# Antibody Fv substitutions against a Desulfovibrio helix-turn-helix regulator

The target was a helix-turn-helix transcriptional regulator from Desulfovibrio, possibly a single domain of it.

Target sequence: MNQTAETARSYTPPAGRKYLFTDDLVRITGIPATTWQKWRSLKKGPPYRKLGRRPAYDPVDVQKWDEAQKIVTE

Starting Fv, heavy chain (HC) and light chain (LC), each numbered sequentially: VH: EVKLEESGGGLVQPGGSMKLSCVASRFTISDYYMNWVRQSPEKGLEWVAQIASADDDYATHYAESVKGRFTISRDDSKSSVYLQMNNLRAEDTGIYYCTGDDFRNWGQGTLVTVSA VL: DIVMTQAAPSVPVTPGESVSISCRSSKSLQSSFGVYLLYWFLQRPGQSPQLLIYRASNRASGVPDRFSGSGSGTAFTLRISRVEAEDVGVYYCMQDLEWPLTFGAGTKLELK

Every structure and binding outcome described here was predicted by computation, and none was measured.

## LC R55I

LC R55I was far inferior to the starting design by the score. In CDR-L2, R55 had rested against target G30 and hydrogen-bonded to its backbone. Isoleucine is shorter and has no side-chain donor, which may explain why the variant could not be placed reliably. The starting design remained the parent.

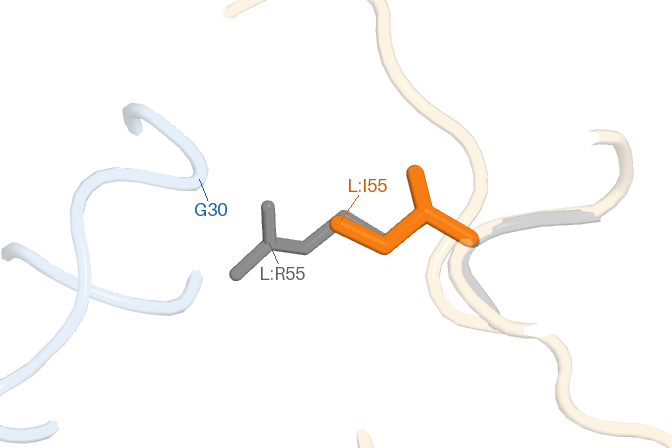
LC R55I overlaid on the parent's pose near target G30, with the old side chain gray, the new one orange and the target blue. The close-ups each come from a single predicted structure, whose polar contacts are dashed; only those that persist from model to model count as bonds in the text.

## HC D55N

HC D55N came out far behind in the prediction and was dropped. D55, in CDR-H2, had touched Q37 and formed a salt bridge with R40 on a target helix. The variant had no dependable binding geometry. Since asparagine keeps roughly the shape of aspartate, the missing charge was the likely cause.

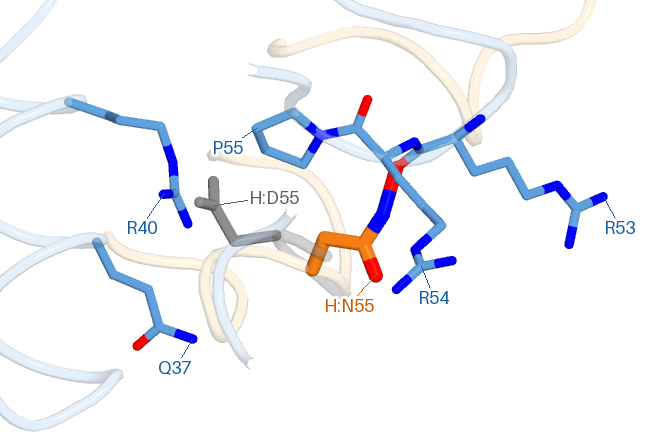
HC D55N with target Q37, R40, R53, R54 and P55.

## LC F33P

The predicted effect of LC F33P was strongly negative. The CDR-L1 phenylalanine had lain against target R9, Y11, I28 and T29. Proline removes that broad surface and restricts the backbone, and either could explain why the model found no convincing complex. The parent stayed.

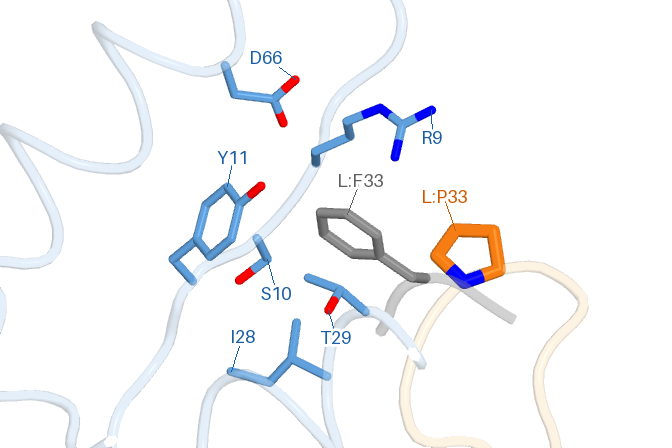
LC F33P overlaid on the parent's pose beside target R9, Y11, I28 and T29.

## LC L97R

LC L97R was more likely to bind than the parent, by the model. In CDR-L3, L97 had hydrogen-bonded to target R27 through its own backbone, whereas the arginine donated a bond to the backbone of R27. Elsewhere, HC S53 gained a hydrogen bond to target Q37, and framework residue HC H61 met target D23 and bonded to it.

CDR-L1 also resettled. LC S31 gave up target I28 for T29, LC S32 lost its bond to target S10, and LC F33 now lay against target I31, W65 and D66. The benefit may therefore have come from the wider adjustment as much as from the arginine itself. This variant became the parent.

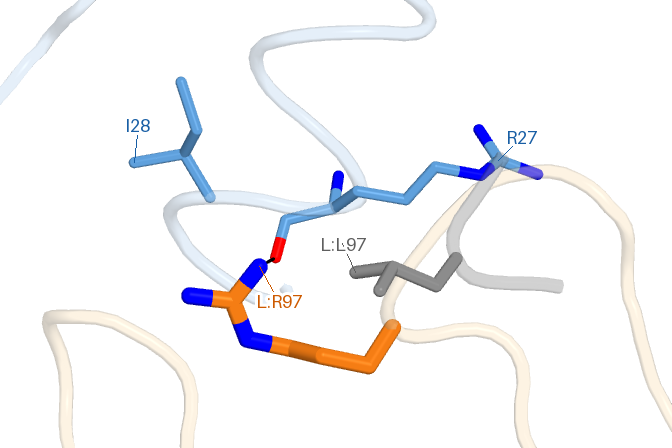
LC L97R next to target R27 and I28.

## HC Y33F/D56L/D57N and LC F33I

Together, HC Y33F/D56L/D57N and LC F33I were far inferior by the score, and were discarded. In the parent, HC Y33 had touched target A33, HC D57 had lain along R53 and R54, and LC F33 had covered I31, W65 and D66. HC D56 had supplied a hydrogen bond to target T22 and a salt bridge to R40. The variant's placement was uncertain. Removing two acids from a basic surface was a plausible cause, but no substitution was isolated.

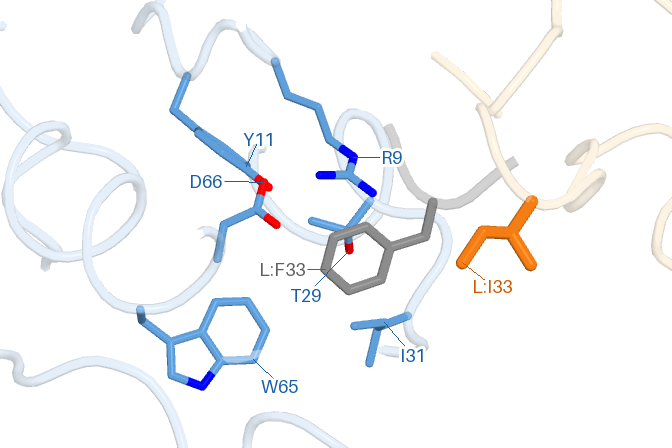
LC F33I overlaid on the parent's pose among target Y11, I31, W65 and D66.

## LC S31E

By the model, LC S31E was much less likely to bind. The CDR-L1 serine had sat against target T29 and hydrogen-bonded to its backbone. Glutamate is larger and cannot donate a bond to a carbonyl, so it probably fitted this close approach poorly. No trustworthy arrangement emerged, and the parent was kept.

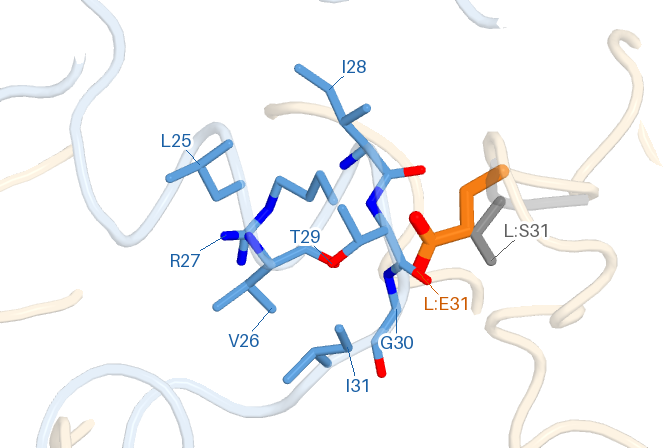
LC S31E overlaid on the parent's pose near target I28, T29 and G30.

## HC D55P

HC D55P came out behind in the prediction and was not kept. Proline preserved the contact with target Q37 but lost the salt bridge to R40. Both neutral replacements at this position had now done worse than aspartate, suggesting that the charge mattered. The contacts did not explain why proline cost less than asparagine had in the earlier parent.

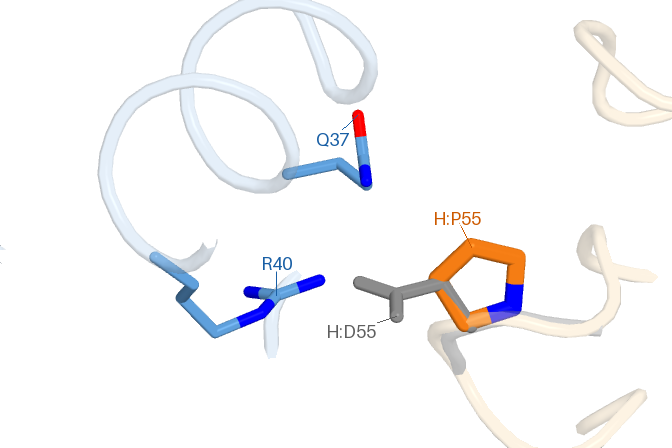
HC D55P facing target Q37 and R40.

## HC D57Q

For HC D57Q, the predicted effect was large and negative. Like the CDR-H2 aspartate, glutamine lay against target R53 and R54, and it even added a hydrogen bond to the R53 backbone. The contacts alone thus did not account for the result. An acid beside two arginines may help electrostatically even without a defined salt bridge. D57 was retained.

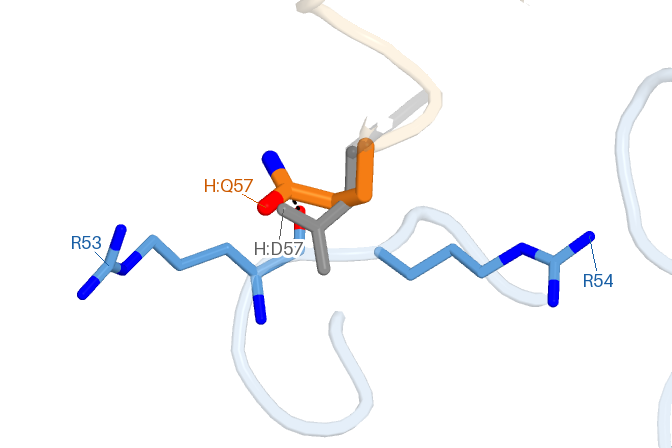
HC D57Q alongside target R53 and R54.

## LC S32D

LC S32D was inferior by the score, leaving the parent in place. The CDR-L1 serine had touched and hydrogen-bonded to both target R9 and I28. Aspartate kept the I28 contact and the bond between their backbones, but lost R9 and the side-chain bond to the I28 backbone, presumably because a carboxylate cannot stand in for a hydroxyl donor.

LC S31 also let go of target T29, and HC H61 fitted less closely against D23. New contacts from LC F33 to target Y11 and from LC V35 to G30 evidently did not compensate.

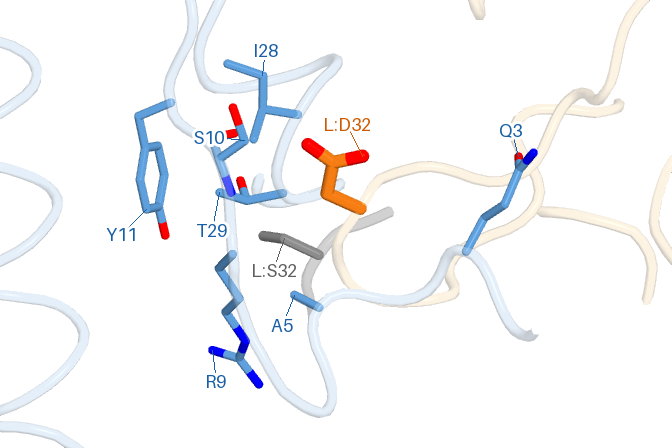
LC S32D among target R9, S10, Y11, I28 and T29.

## HC Y33L/D55N and LC S31A/S32N

The combination of HC Y33L/D55N and LC S31A/S32N fell far behind in the prediction and was set aside. It altered the HC Y33 contact with target A33, removed the HC D55 charge opposite R40, and replaced both serines that had bonded to the target backbone at I28 and T29. The model could not settle on a binding mode. D55N had already been damaging alone, so little could be concluded about the other three.

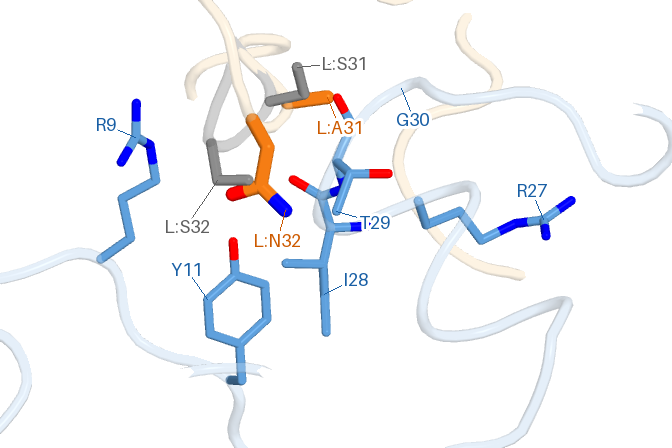
LC S31A/S32N overlaid on the parent's pose near target R9, I28 and T29.

## LC Y36N

LC Y36N was about level with the parent by the score. Neither side chain at this CDR-L1 position touched the target consistently, which fitted the neutral result, although LC F33 lost its contact with target W65. The substitution was not carried forward.

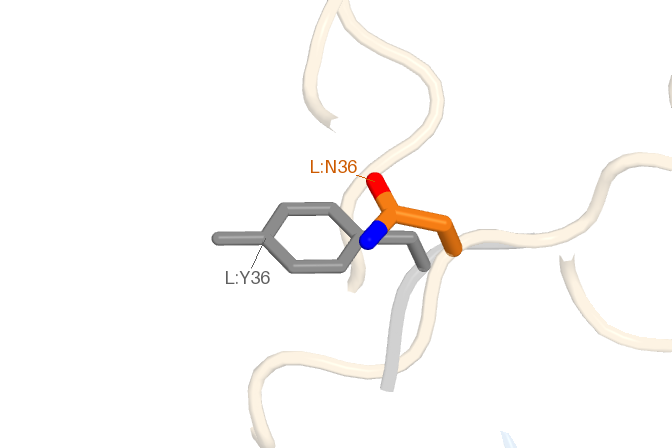
LC Y36N, with no target residue close enough to be drawn.

## LC F33Q

The predicted effect of LC F33Q was positive. Phenylalanine had rested against target I31, W65 and D66. Glutamine instead hydrogen-bonded to Y11 and D66 and touched T29, while LC S32 gained contact with Y11. This partly polar site seemed to suit an amide, which can both donate and accept hydrogen bonds, better than a nonpolar ring or the rigid proline tried earlier. The variant became the parent, carrying LC F33Q/L97R.

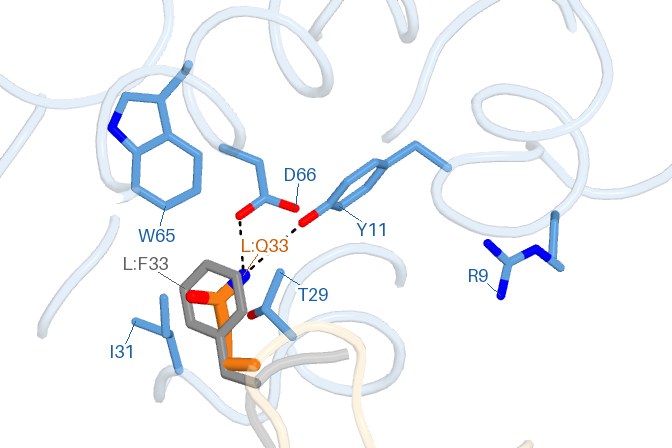
LC F33Q with target Y11, T29, I31, W65 and D66.

## LC Q30L/Q33F/D96S/W99L

LC Q30L/Q33F/D96S/W99L was far less likely to bind, by the model, and was rejected. Q30 had made no persistent contact, but Q33 had hydrogen-bonded to target Y11 and D66. In CDR-L3, D96 had formed a salt bridge with target R27, and W99 had lain against the same arginine. The variant had no reliable placement. Q33F undid a favorable substitution and two others changed the surroundings of R27, so several causes were possible.

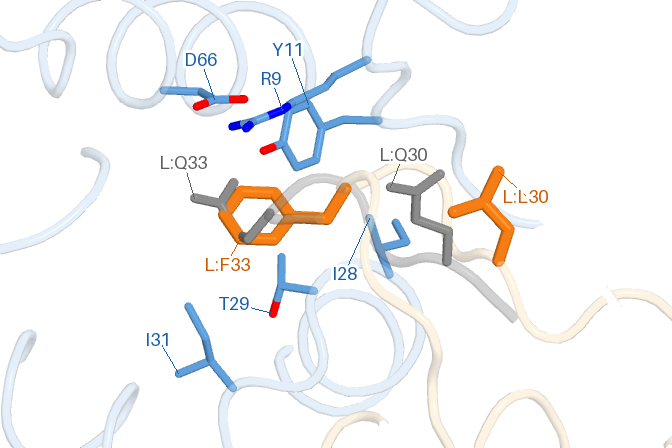
LC Q30L/Q33F near target R9, Y11, I28, T29 and D66.

## HC D101E and LC Q30L/N58T/D96S

HC D101E with LC Q30L/N58T/D96S came out ahead in the prediction and became the parent. In CDR-H3, D101 had only grazed target A33. The longer glutamate reached P32 and A33 and hydrogen-bonded to the A33 backbone near the start of a helix, where exposed amide groups often suit a carboxylate.

LC L30 made a new nonpolar contact with target A8. LC S96 bonded to R27 through its backbone, in place of the salt bridge, and LC position 58 in CDR-L2 remained without lasting contact. HC Y32 also picked up target T34, and LC Q33 picked up I31.

No single substitution could be credited. However, Q30L and D96S were evidently tolerated here, which pointed toward Q33F, W99L or both as the trouble in the previous variant.

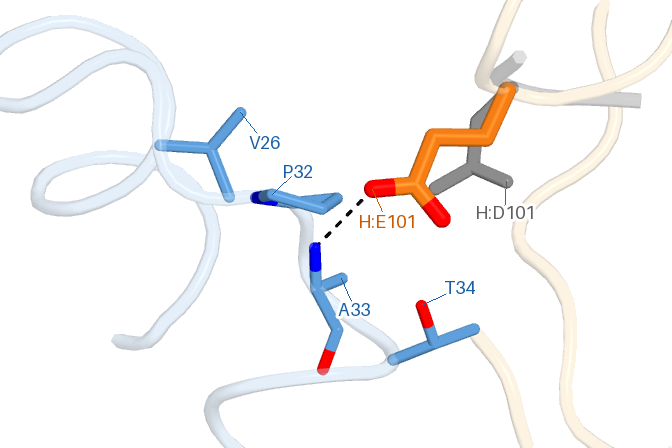
HC D101E beside target V26, P32, A33 and T34.

## LC L101Y

By the score, LC L101Y was far inferior. The CDR-L3 leucine had only brushed target R27. Tyrosine hydrogen-bonded to the backbone of target S41 in a shifted complex, in which LC R55 lost its bond to G30 and LC S96 lost its bond to R27. The larger ring may not have fitted the original arrangement. The parent was unchanged.

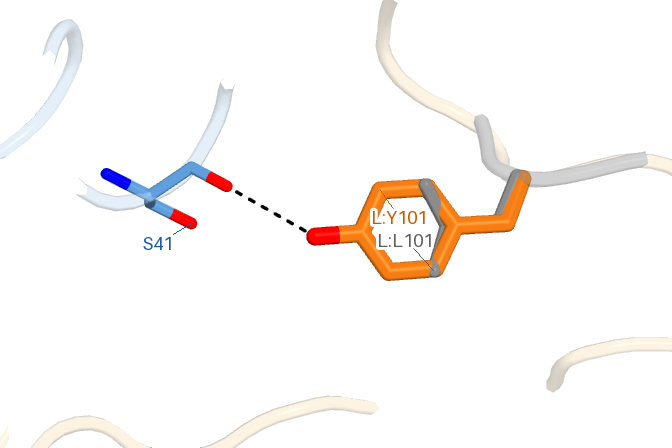
LC L101Y near target S41, with the parent overlaid on the new pose.

## LC S31K

LC S31K had a strongly negative predicted effect and was discarded. It replaced the serine bonded to the target T29 backbone, and the model gave no credible complex. Long side chains of both charges had now fared badly here, suggesting a need for serine's small size or short hydrogen bond.

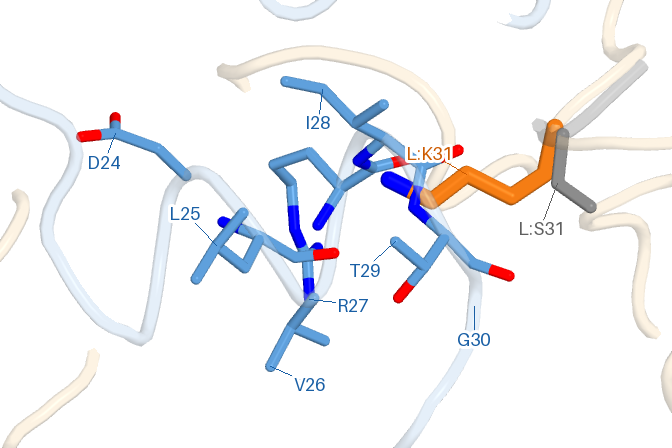
LC S31K overlaid on the parent's pose near target R27, I28, T29 and G30.

## HC A59Q/E101W and LC S32Y/L101Q

HC A59Q/E101W with LC S32Y/L101Q finished far behind in the prediction, so the parent stood. In CDR-H2, Q59 turned a marginal contact with target R54 into a closer, hydrogen-bonded one. HC W101 kept target P32 but lost A33 and its backbone bond. LC Y32 kept I28 and still touched Y11, but exchanged R9 for S10 and lost the Y11 hydrogen bond. LC Q101, like leucine, only skimmed R27.

LC Q33 also lost its bond to target Y11, and HC H61 loosened against D23. The lost hydrogen bonds may have outweighed the new one, though the four substitutions could not be separated.

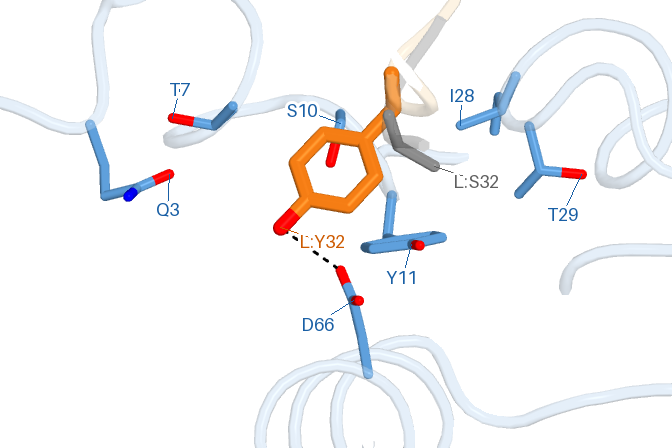
LC S32Y among target S10, Y11, I28 and T29.

## The final design

The best design carried HC D101E and LC Q30L/F33Q/N58T/D96S/L97R. It was far superior to the start by the score, and its interface was predicted with confidence.

Final sequences: VH: EVKLEESGGGLVQPGGSMKLSCVASRFTISDYYMNWVRQSPEKGLEWVAQIASADDDYATHYAESVKGRFTISRDDSKSSVYLQMNNLRAEDTGIYYCTGEDFRNWGQGTLVTVSA VL: DIVMTQAAPSVPVTPGESVSISCRSSKSLLSSQGVYLLYWFLQRPGQSPQLLIYRASTRASGVPDRFSGSGSGTAFTLRISRVEAEDVGVYYCMQSREWPLTFGAGTKLELK

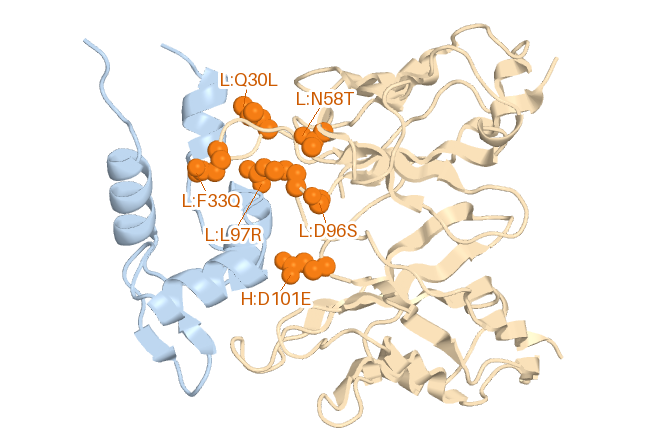
The final complex, with the target pale blue, the binder pale orange and side chains that differ from the start as orange spheres.

## What the predictions favored at this target

On the heavy chain, the predictions favored an acidic CDR-H2, with D55 and D56 paired with target R40 and D57 beside R53 and R54. Around these, HC D31 and S53 bonded to target Q37, H61 bonded to D23, and Y32 and Y33 covered T34 and A33. HC E101 reached the A33 backbone, although it was only tested alongside other substitutions.

On the light chain, they favored hydrogen bonds to the target backbone from I28 to G30, made by small serines at 31 and 32 and a long arginine at 55. Glutamine was preferred at 33, bonding to target Y11, though its D66 bond did not persist in the final model. LC S96 and W99 held target R27 without the original salt bridge. LC R97 had been favorable when introduced but kept no steady contact in the end.

The predictions argued against neutralizing HC D55 or D57, placing long or charged side chains at LC 31, and introducing aspartate at LC 32, proline at LC 33, isoleucine at LC 55 or tyrosine at LC 101. An added hydrogen bond did not rescue variants that gave up a well-placed charge or disturbed the existing bonds to the target backbone.